# Fitting a nanobody to bacterial single-stranded DNA-binding protein

How can one binder satisfy greasy side chains, charged groups and exposed backbone at once? This site on bacterial single-stranded DNA-binding protein presents all three, where a helix lies beside beta strands.

Target sequence: MLNKAMLIGRLGAAPEIRYTQSGIPVATFQIATNERWTNKDGGKEERTEWHRIVVWNQLAEICEKHLNKGKLVYIEGPIRTREYQDKEGNTKRITEVVARNMQMLDRAGDGRKEEVPPPAEDDIPF

Starting nanobody: QVQLQESGGGLVQAGGSLRLSCAAAGRTSSLKSMGWFRQAPGKEREFVGTMFLSLDSTYYADSVKGRFIISRDNAKNTVYLQMNSLKPEDTAVYYCAANEGYSTEREYYDYWGQGTQVTVSS

Co-folded model of the target and the binder:
């Protein structure tokens, strides 16, 4: 069986790091990927897809220390879909990539500023 | 373009200690993770511990946590595995491994040493 996503994208905001009750670090962030195409009327279309990344243990601390808004990264790891209840008690579904490998792809000194819409902000348990 | 060479393996009595060394040569500036895996006879190669070089931070498998310590000497491009309170279950071939990204998973380690045997007698 194989479960692996491979993504290259830019962070929408700096990673958020939190700790479990037992002290295990977990970092979360979103990366954007862009897709462009020509529709049937000849018009140009573009879509931005946001991917929620979850990182555990020491790799979480590496991500928090070295990644920031706009950073270009390679992320590889399994896809996980789970349910949770929001603050109003509604059941929601979330799809995440649990990063097992991360590489930074920006050159040193590449200070590219990219306009990225803010990600949705709910308290999502991990 | 990176070569890894382990040393320090051998026979040791249960409860004893042993220190392994891994020297890296070649284009070592690209490395982000350097660590240790081991393979016991008839078993899969398993993660022991790694150092994320940018922060000098370490991460260990639960089976060795508290007994094994990874350290390094930046001037010599060498990573060490200090193994304390050794058990017969620690008997394995120990491999040094390195990666240009940040990972603890075997499949993401691109550079490997040839291994050094550690045998812990009861």
């Amino acid at each position: 069986m194989l479960n692996k996503a491979m993504l290259i994208g830019r962070l929408g905001a700096a990673p958020e790091i939190r700790y479990t009750q037992s002290g295990i670090p977990v970092a979360t962030f979103q990366i954007a990927t862009n897709e462009r195409w020509t529709n049937k009327d000849g018009g140009k279309e573009e879509r931005t897809e946001w991917h929620r990344i979850v990182v555990w243990n020491q790799l979480a601390e590496i991500c928090e220390k070295h990644l920031n808004k706009g950073k270009l990264v390679y992320i590889e790891g399994p896809i996980r879909t789970r349910e949770y209840q929001d603050k109003e008690g509604n059941t929601k579904r979330i799809t995440e990539v649990v990063a097992r490998n991360m590489q930074m792809l920006d050159r040193a000194g590449d200070g590219r500023k990219e306009e990225v819409p803010p990600p949705a902000e709910d308290d999502i348990p991990f | 373009q990176v070569q890894l060479q382990e040393s320090g393996g051998g026979l040791v009595q249960a409860g004893g200690s042993l220190r392994l060394s891994c020297a890296a040569a070649g284009r070592t500036s690209s490395l982000k993770s350097m660590g240790w895996f081991r393979q016991a006879p008839g078993k899969e190669r398993e993660f022991v511990g790694t150092m994320f070089l940018s922060l000098d931070s370490t991460y260990y498998a639960d089976s060795v946590k508290g007994r094994f310590i990874i350290s390094r000497d930046n001037a010599k491009n060498t990573v060490y595995l200090q193994m304390n309170s050794l058990k017969p279950e620690d008997t394995a071939v120990y491999y040094c491994a390195a990666n240009e990204g940040y990972s603890t998973e075997r499949e993401y380690y691109d550079y490997w040493g040839q291994g050094t045997q550690v045998t812990v007698s009861s």

Numbering runs sequentially along each chain and follows no antibody scheme. The binder's CDR2 loop initially faces the target helix, from Q58 to H66, while CDR3 follows the target strand from R100 to M104. Every structure and outcome here is computed, and none is measured in a lab. Each step makes two replacements in the working design, the best binder so far.

## T58G and S103G

Can glycines replace T58, which grazes target Q58, and S103, which hydrogen-bonds to target R100's backbone and touches target N101? Predicted binding is reduced, and the starting design stays. No reliable pose emerges, perhaps because glycine removes that bond and loosens the loops.

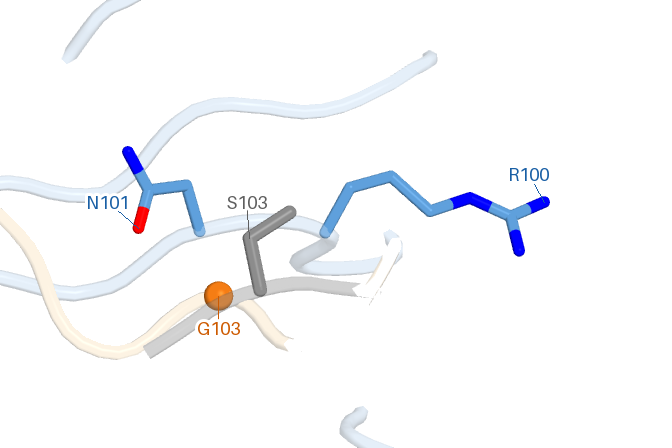
S103G beside target R100 and N101, with the old side chain gray, the new orange and target residues blue. Each close-up shows one of several predicted models, with close polar atoms joined by dashes; the text counts only contacts that most of the models share.

## L55F and S57L

What if L55, against target I62 and K65, and S57, brushing target Q58 and I62, both grow? Predicted binding is essentially unchanged, so neither replacement is kept. F55 meets target I62, H66 and M104, and L57 meets target I62. Binder Y102 loses that same isoleucine, suggesting that packing is merely redistributed.

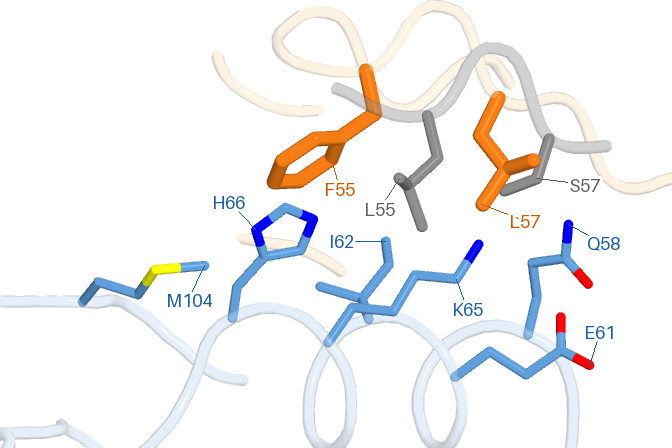
L55F and S57L with target I62, K65, H66 and M104.

## F52W and L55Y

Do larger aromatics suit F52, which rests on target Q58 and I62, and L55, on target I62 and K65? This variant is a poorer predicted binder and is dropped. Its placement is uncertain, possibly from crowding against the helix.

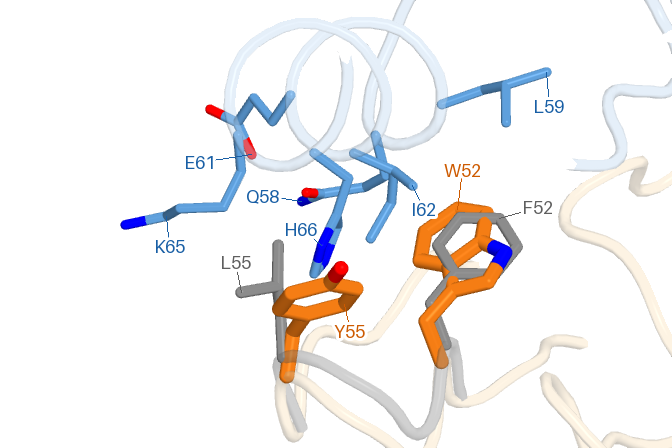
F52W and L55Y overlaid on the earlier pose, near target Q58, I62 and K65.

## L55Y and G101P

What happens when the same helix-facing L55Y accompanies proline at G101, which skims target N101, M102 and Q103? Predicted affinity falls, and the pair is discarded. With no dependable pose, the cause could be either tyrosine's bulk and hydroxyl or proline's restricted backbone.

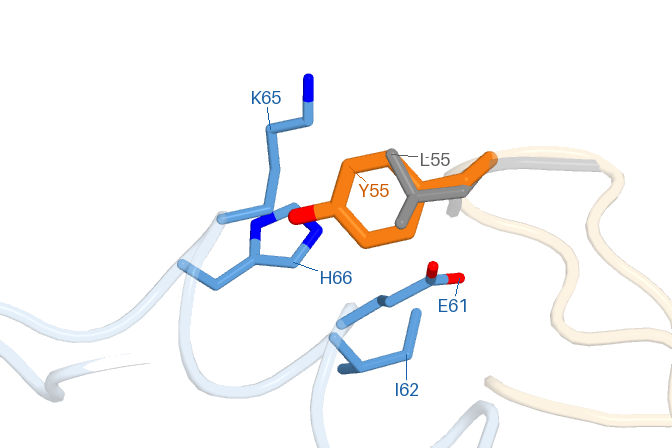
L55Y overlaid on the earlier pose, near target I62, K65 and H66.

## F52Y and Y102I

Binder F52 touches target Q58 and I62, while Y102 contacts target L59, I62, M102 and M104. How do tyrosine and isoleucine fare, respectively? Predicted binding is improved, and this becomes the working design.

The pose shifts. Y52 lies against target M104, while I102 touches target I62 and M102, keeps the backbone pairing with M102 and adds a backbone hydrogen bond to target N101. Binder S57 and Y59 both gain hydrogen bonds to target H66. These bonds plausibly outweigh some lost helix packing, though neither replacement can take sole credit.

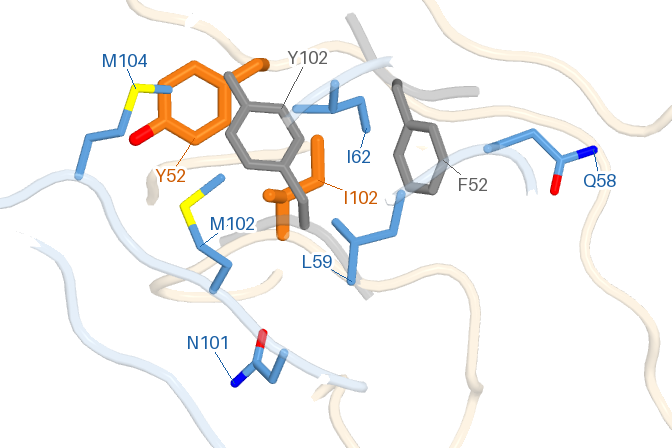
F52Y and Y102I with target I62, N101, M102 and M104.

## Y52F and N99G

What if Y52, on target M104, reverts while N99, hydrogen-bonded to target N101, becomes glycine? Predicted affinity holds about level, and the working design stands. F52 moves to target I62, G99 has no steady partner, and the hydrogen bonds to target H66 disappear. New packing by binder L55 and Y59 may compensate.

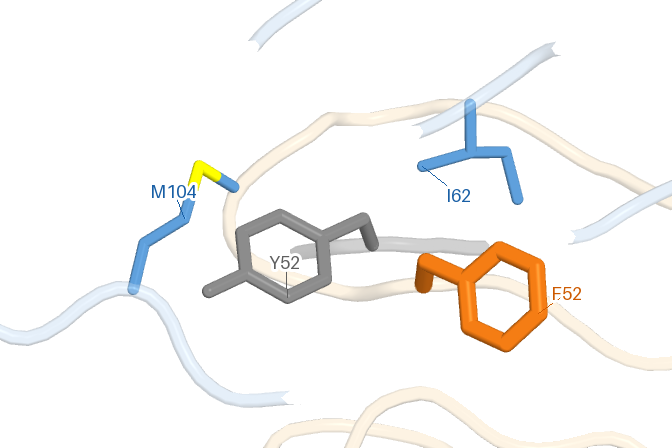
Y52F with target I62 and M104.

## I102F and E105D

Binder I102 pairs with the target strand, and E105 forms a salt bridge with target R100. Can a ring and a shorter acid do their jobs? The predicted loss is large, so both are rejected. No convincing pose forms. Aspartate may fall short of the arginine, whereas ring size alone is a weak explanation, since tyrosine fits position 102 in the starting design.

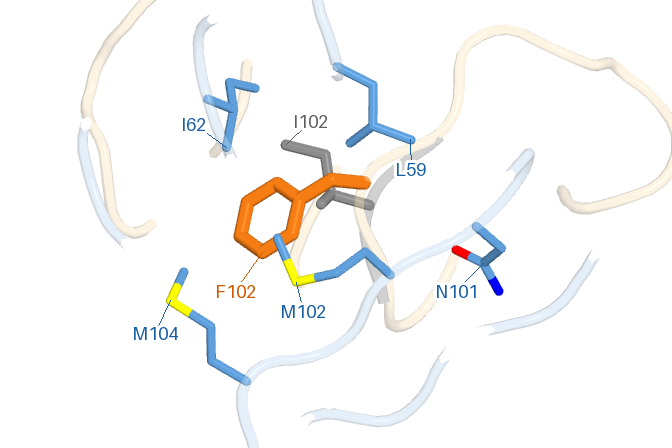
I102F with target L59, I62, N101 and M102.

## I102L and Y108E

How about leucine for I102, on target I62 and M102, with glutamate for Y108, which covers target E76, R100 and N101? Predicted affinity falls sharply, and neither is kept. The binder cannot be placed reliably, perhaps because a packing ring gives way to an acid beside target E76.

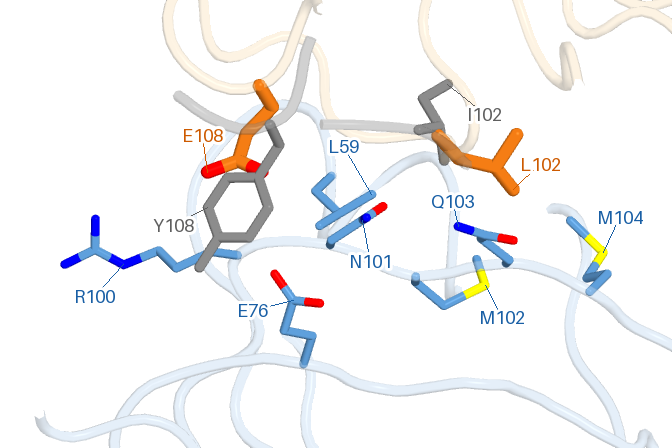
I102L and Y108E with target E76, R100, N101 and M102.

## Y59A and E100Q

Binder Y59 touches target I62 and hydrogen-bonds to target H66, while E100 makes a backbone hydrogen bond to target Q103. What comes of trimming one and neutralizing the other? The result is a far better predicted binder, and both replacements carry forward.

A59 sits against target Q58, and Q100 retains the backbone bond. Binder L55 now reaches target M104, S57 presses against target H66, and I102 trades target I62 for L59. Removing the ring may let the loops settle, but losing the charge could matter too.

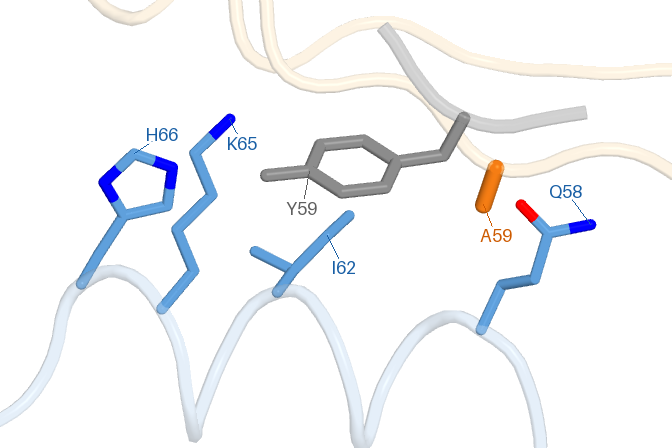
Y59A with target Q58, I62 and H66.

## G101D and Y108V

Can aspartate replace G101, close to the target strand, while valine replaces Y108 over target E76, R100 and N101? Predicted binding is greatly reduced, and the working design remains. There is no trustworthy pose. Aspartate may crowd the strand, and valine probably covers less surface than tyrosine.

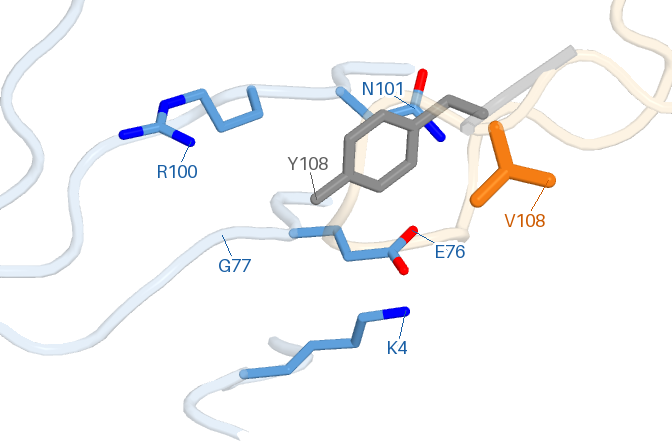
Y108V overlaid on the earlier pose, near target E76, R100 and N101.

## A59P and Q100R

What do proline at A59, touching target Q58, and arginine at Q100, backbone-bonded to target Q103, bring? A large predicted loss rules them out. P59 adds contact with target I62 and the arginine keeps the backbone bond, but binder K32 leaves target Q103. Binder Y52 and S57 also lose hydrogen bonds to target M104 and H66, respectively. The cost seems to arise away from the replaced residues.

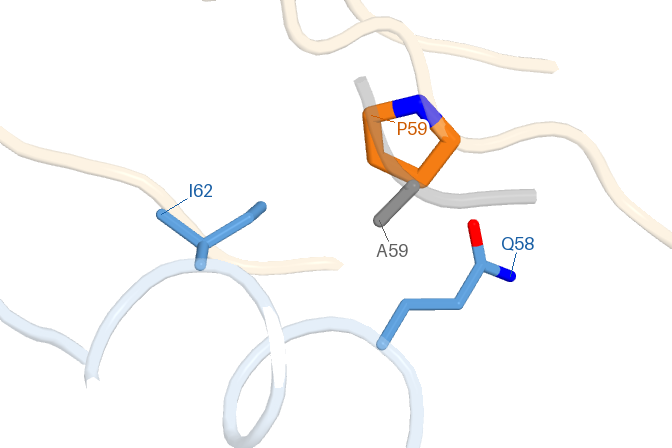
A59P with target Q58 and I62.

## A59N and S103Q

Would amides suit A59, beside target Q58, and S103, bonded to target R100's backbone? The variant is a much poorer predicted binder and is set aside. Its pose is unresolved, and glutamine may be too long to reproduce serine's close hydrogen bond.

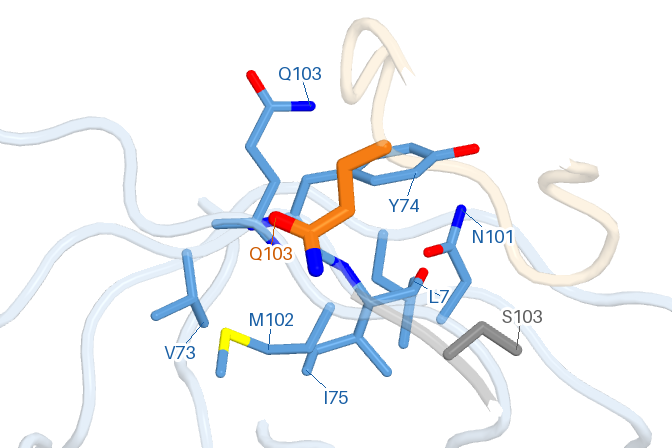
S103Q overlaid on the earlier pose, near target N101, M102 and Q103.

## K32S and D110K

In CDR1, K32 leans on target Q103, while D110 in CDR3 has no steady target contact. What follows from serine and lysine there? Predicted affinity rises, and both join the working design. S32 hydrogen-bonds to target Q103, plausibly a better match for that amide. K110 still lacks a stable partner, so contacts do not explain any contribution it makes.

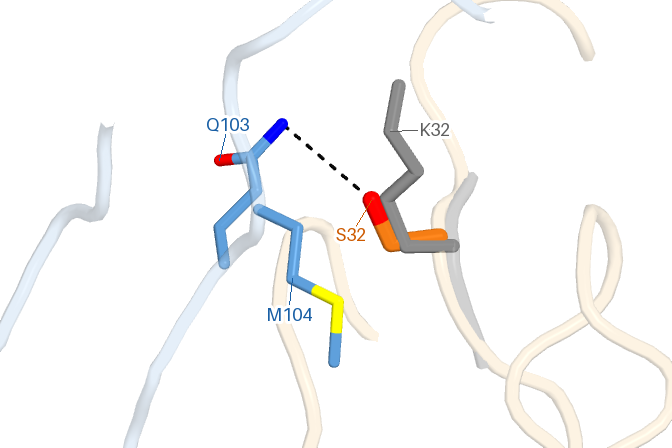
K32S with target Q103 and M104.

## S57A and Y108R

What if S57 gives up the hydroxyl near its hydrogen-bond partner, target H66, while Y108, over target E76, R100 and N101, becomes arginine? Predicted binding is reduced, and the pair is dropped. A57 touches the histidine without bonding to it. R108 forms a salt bridge with target E76 but approaches the positively charged target K4, so repulsion and the missing hydrogen bond may outweigh the new bridge.

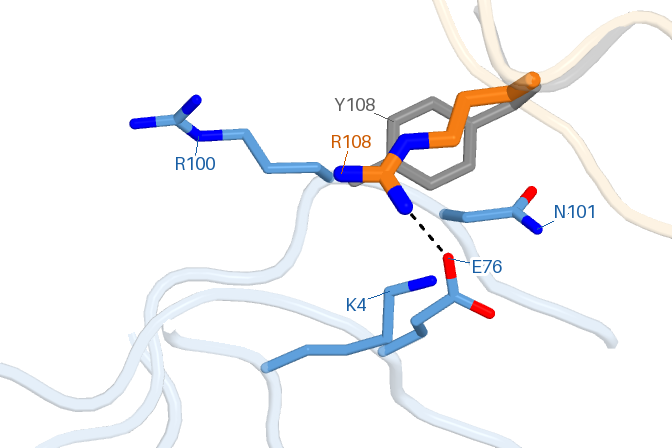
Y108R with target K4, E76, R100 and N101.

## S103D and Y108F

Can S103, bonded to target R100's backbone, take a charge while Y108, on target E76, R100 and N101, sheds its hydroxyl? Predicted affinity falls steeply, and neither is adopted. No clear pose appears. Aspartate cannot normally donate a side-chain hydrogen bond as serine does, a plausible cause, although the tyrosine hydroxyl may also count.

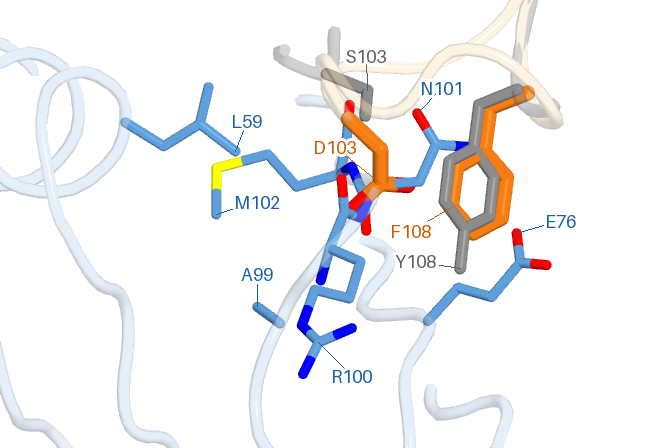
S103D and Y108F overlaid on the earlier pose, near target E76, R100 and N101.

## S57W and G101P

How do tryptophan at S57, bonded to target H66, and proline at G101, skirting the target strand, perform? They bring a large predicted loss, leaving the working design in place. The binder finds no settled position, perhaps because tryptophan crowds the helix or proline distorts CDR3.

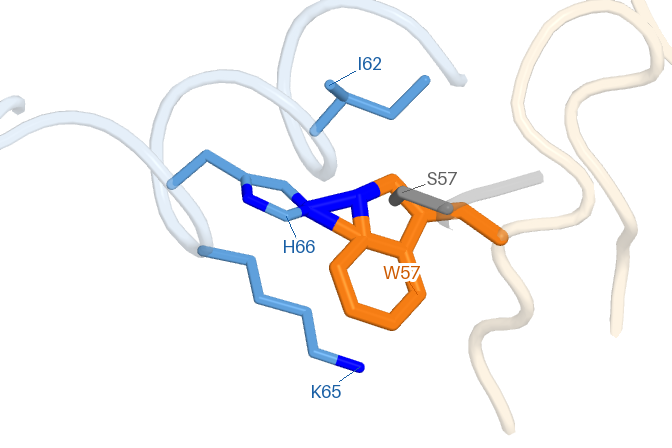
S57W with target I62, K65 and H66.

## What this target wants

The best design overall carries K32S, F52Y, Y59A, E100Q, Y102I and D110K. It is a far better predicted binder than the start, with a confidently modelled interface.

Final sequence: QVQLQESGGGLVQAGGSLRLSCAAAGRTSSLSSMGWFRQAPGKEREFVGTMYLSLDSTAYADSVKGRFIISRDNAKNTVYLQMNSLKPEDTAVYYCAANQGISTEREYYKYWGQGTQVTVSS

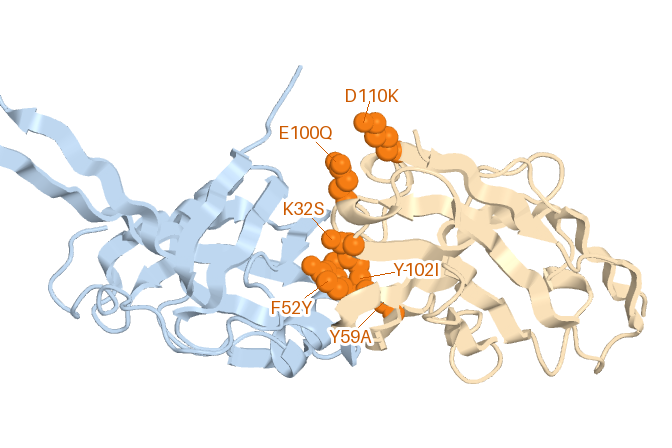
The final complex, with the target pale blue, the binder pale orange and side chains that differ from the start as orange spheres.

Along the strand, the predictions favor backbone hydrogen bonds from binder Q100 and I102, with the hydrophobic isoleucine against target L59 and M102. They also favor a small hydroxyl at binder 103, glutamate at 105 reaching target R100, and tyrosine at 108 covering target E76, R100 and N101. Polar binder S32 and N99 add bonds to target Q103 and N101, respectively.

In CDR2, the favored arrangement puts aromatic Y52 and aliphatic L55 on target M104, serine at 57 bonded to target H66, and a small alanine at 59.

The predictions argue against replacing binder G101, S103 or Y108, and show no benefit from extra aromatic bulk in CDR2. Because every replacement is tested with a partner, these preferences remain inferences about individual positions.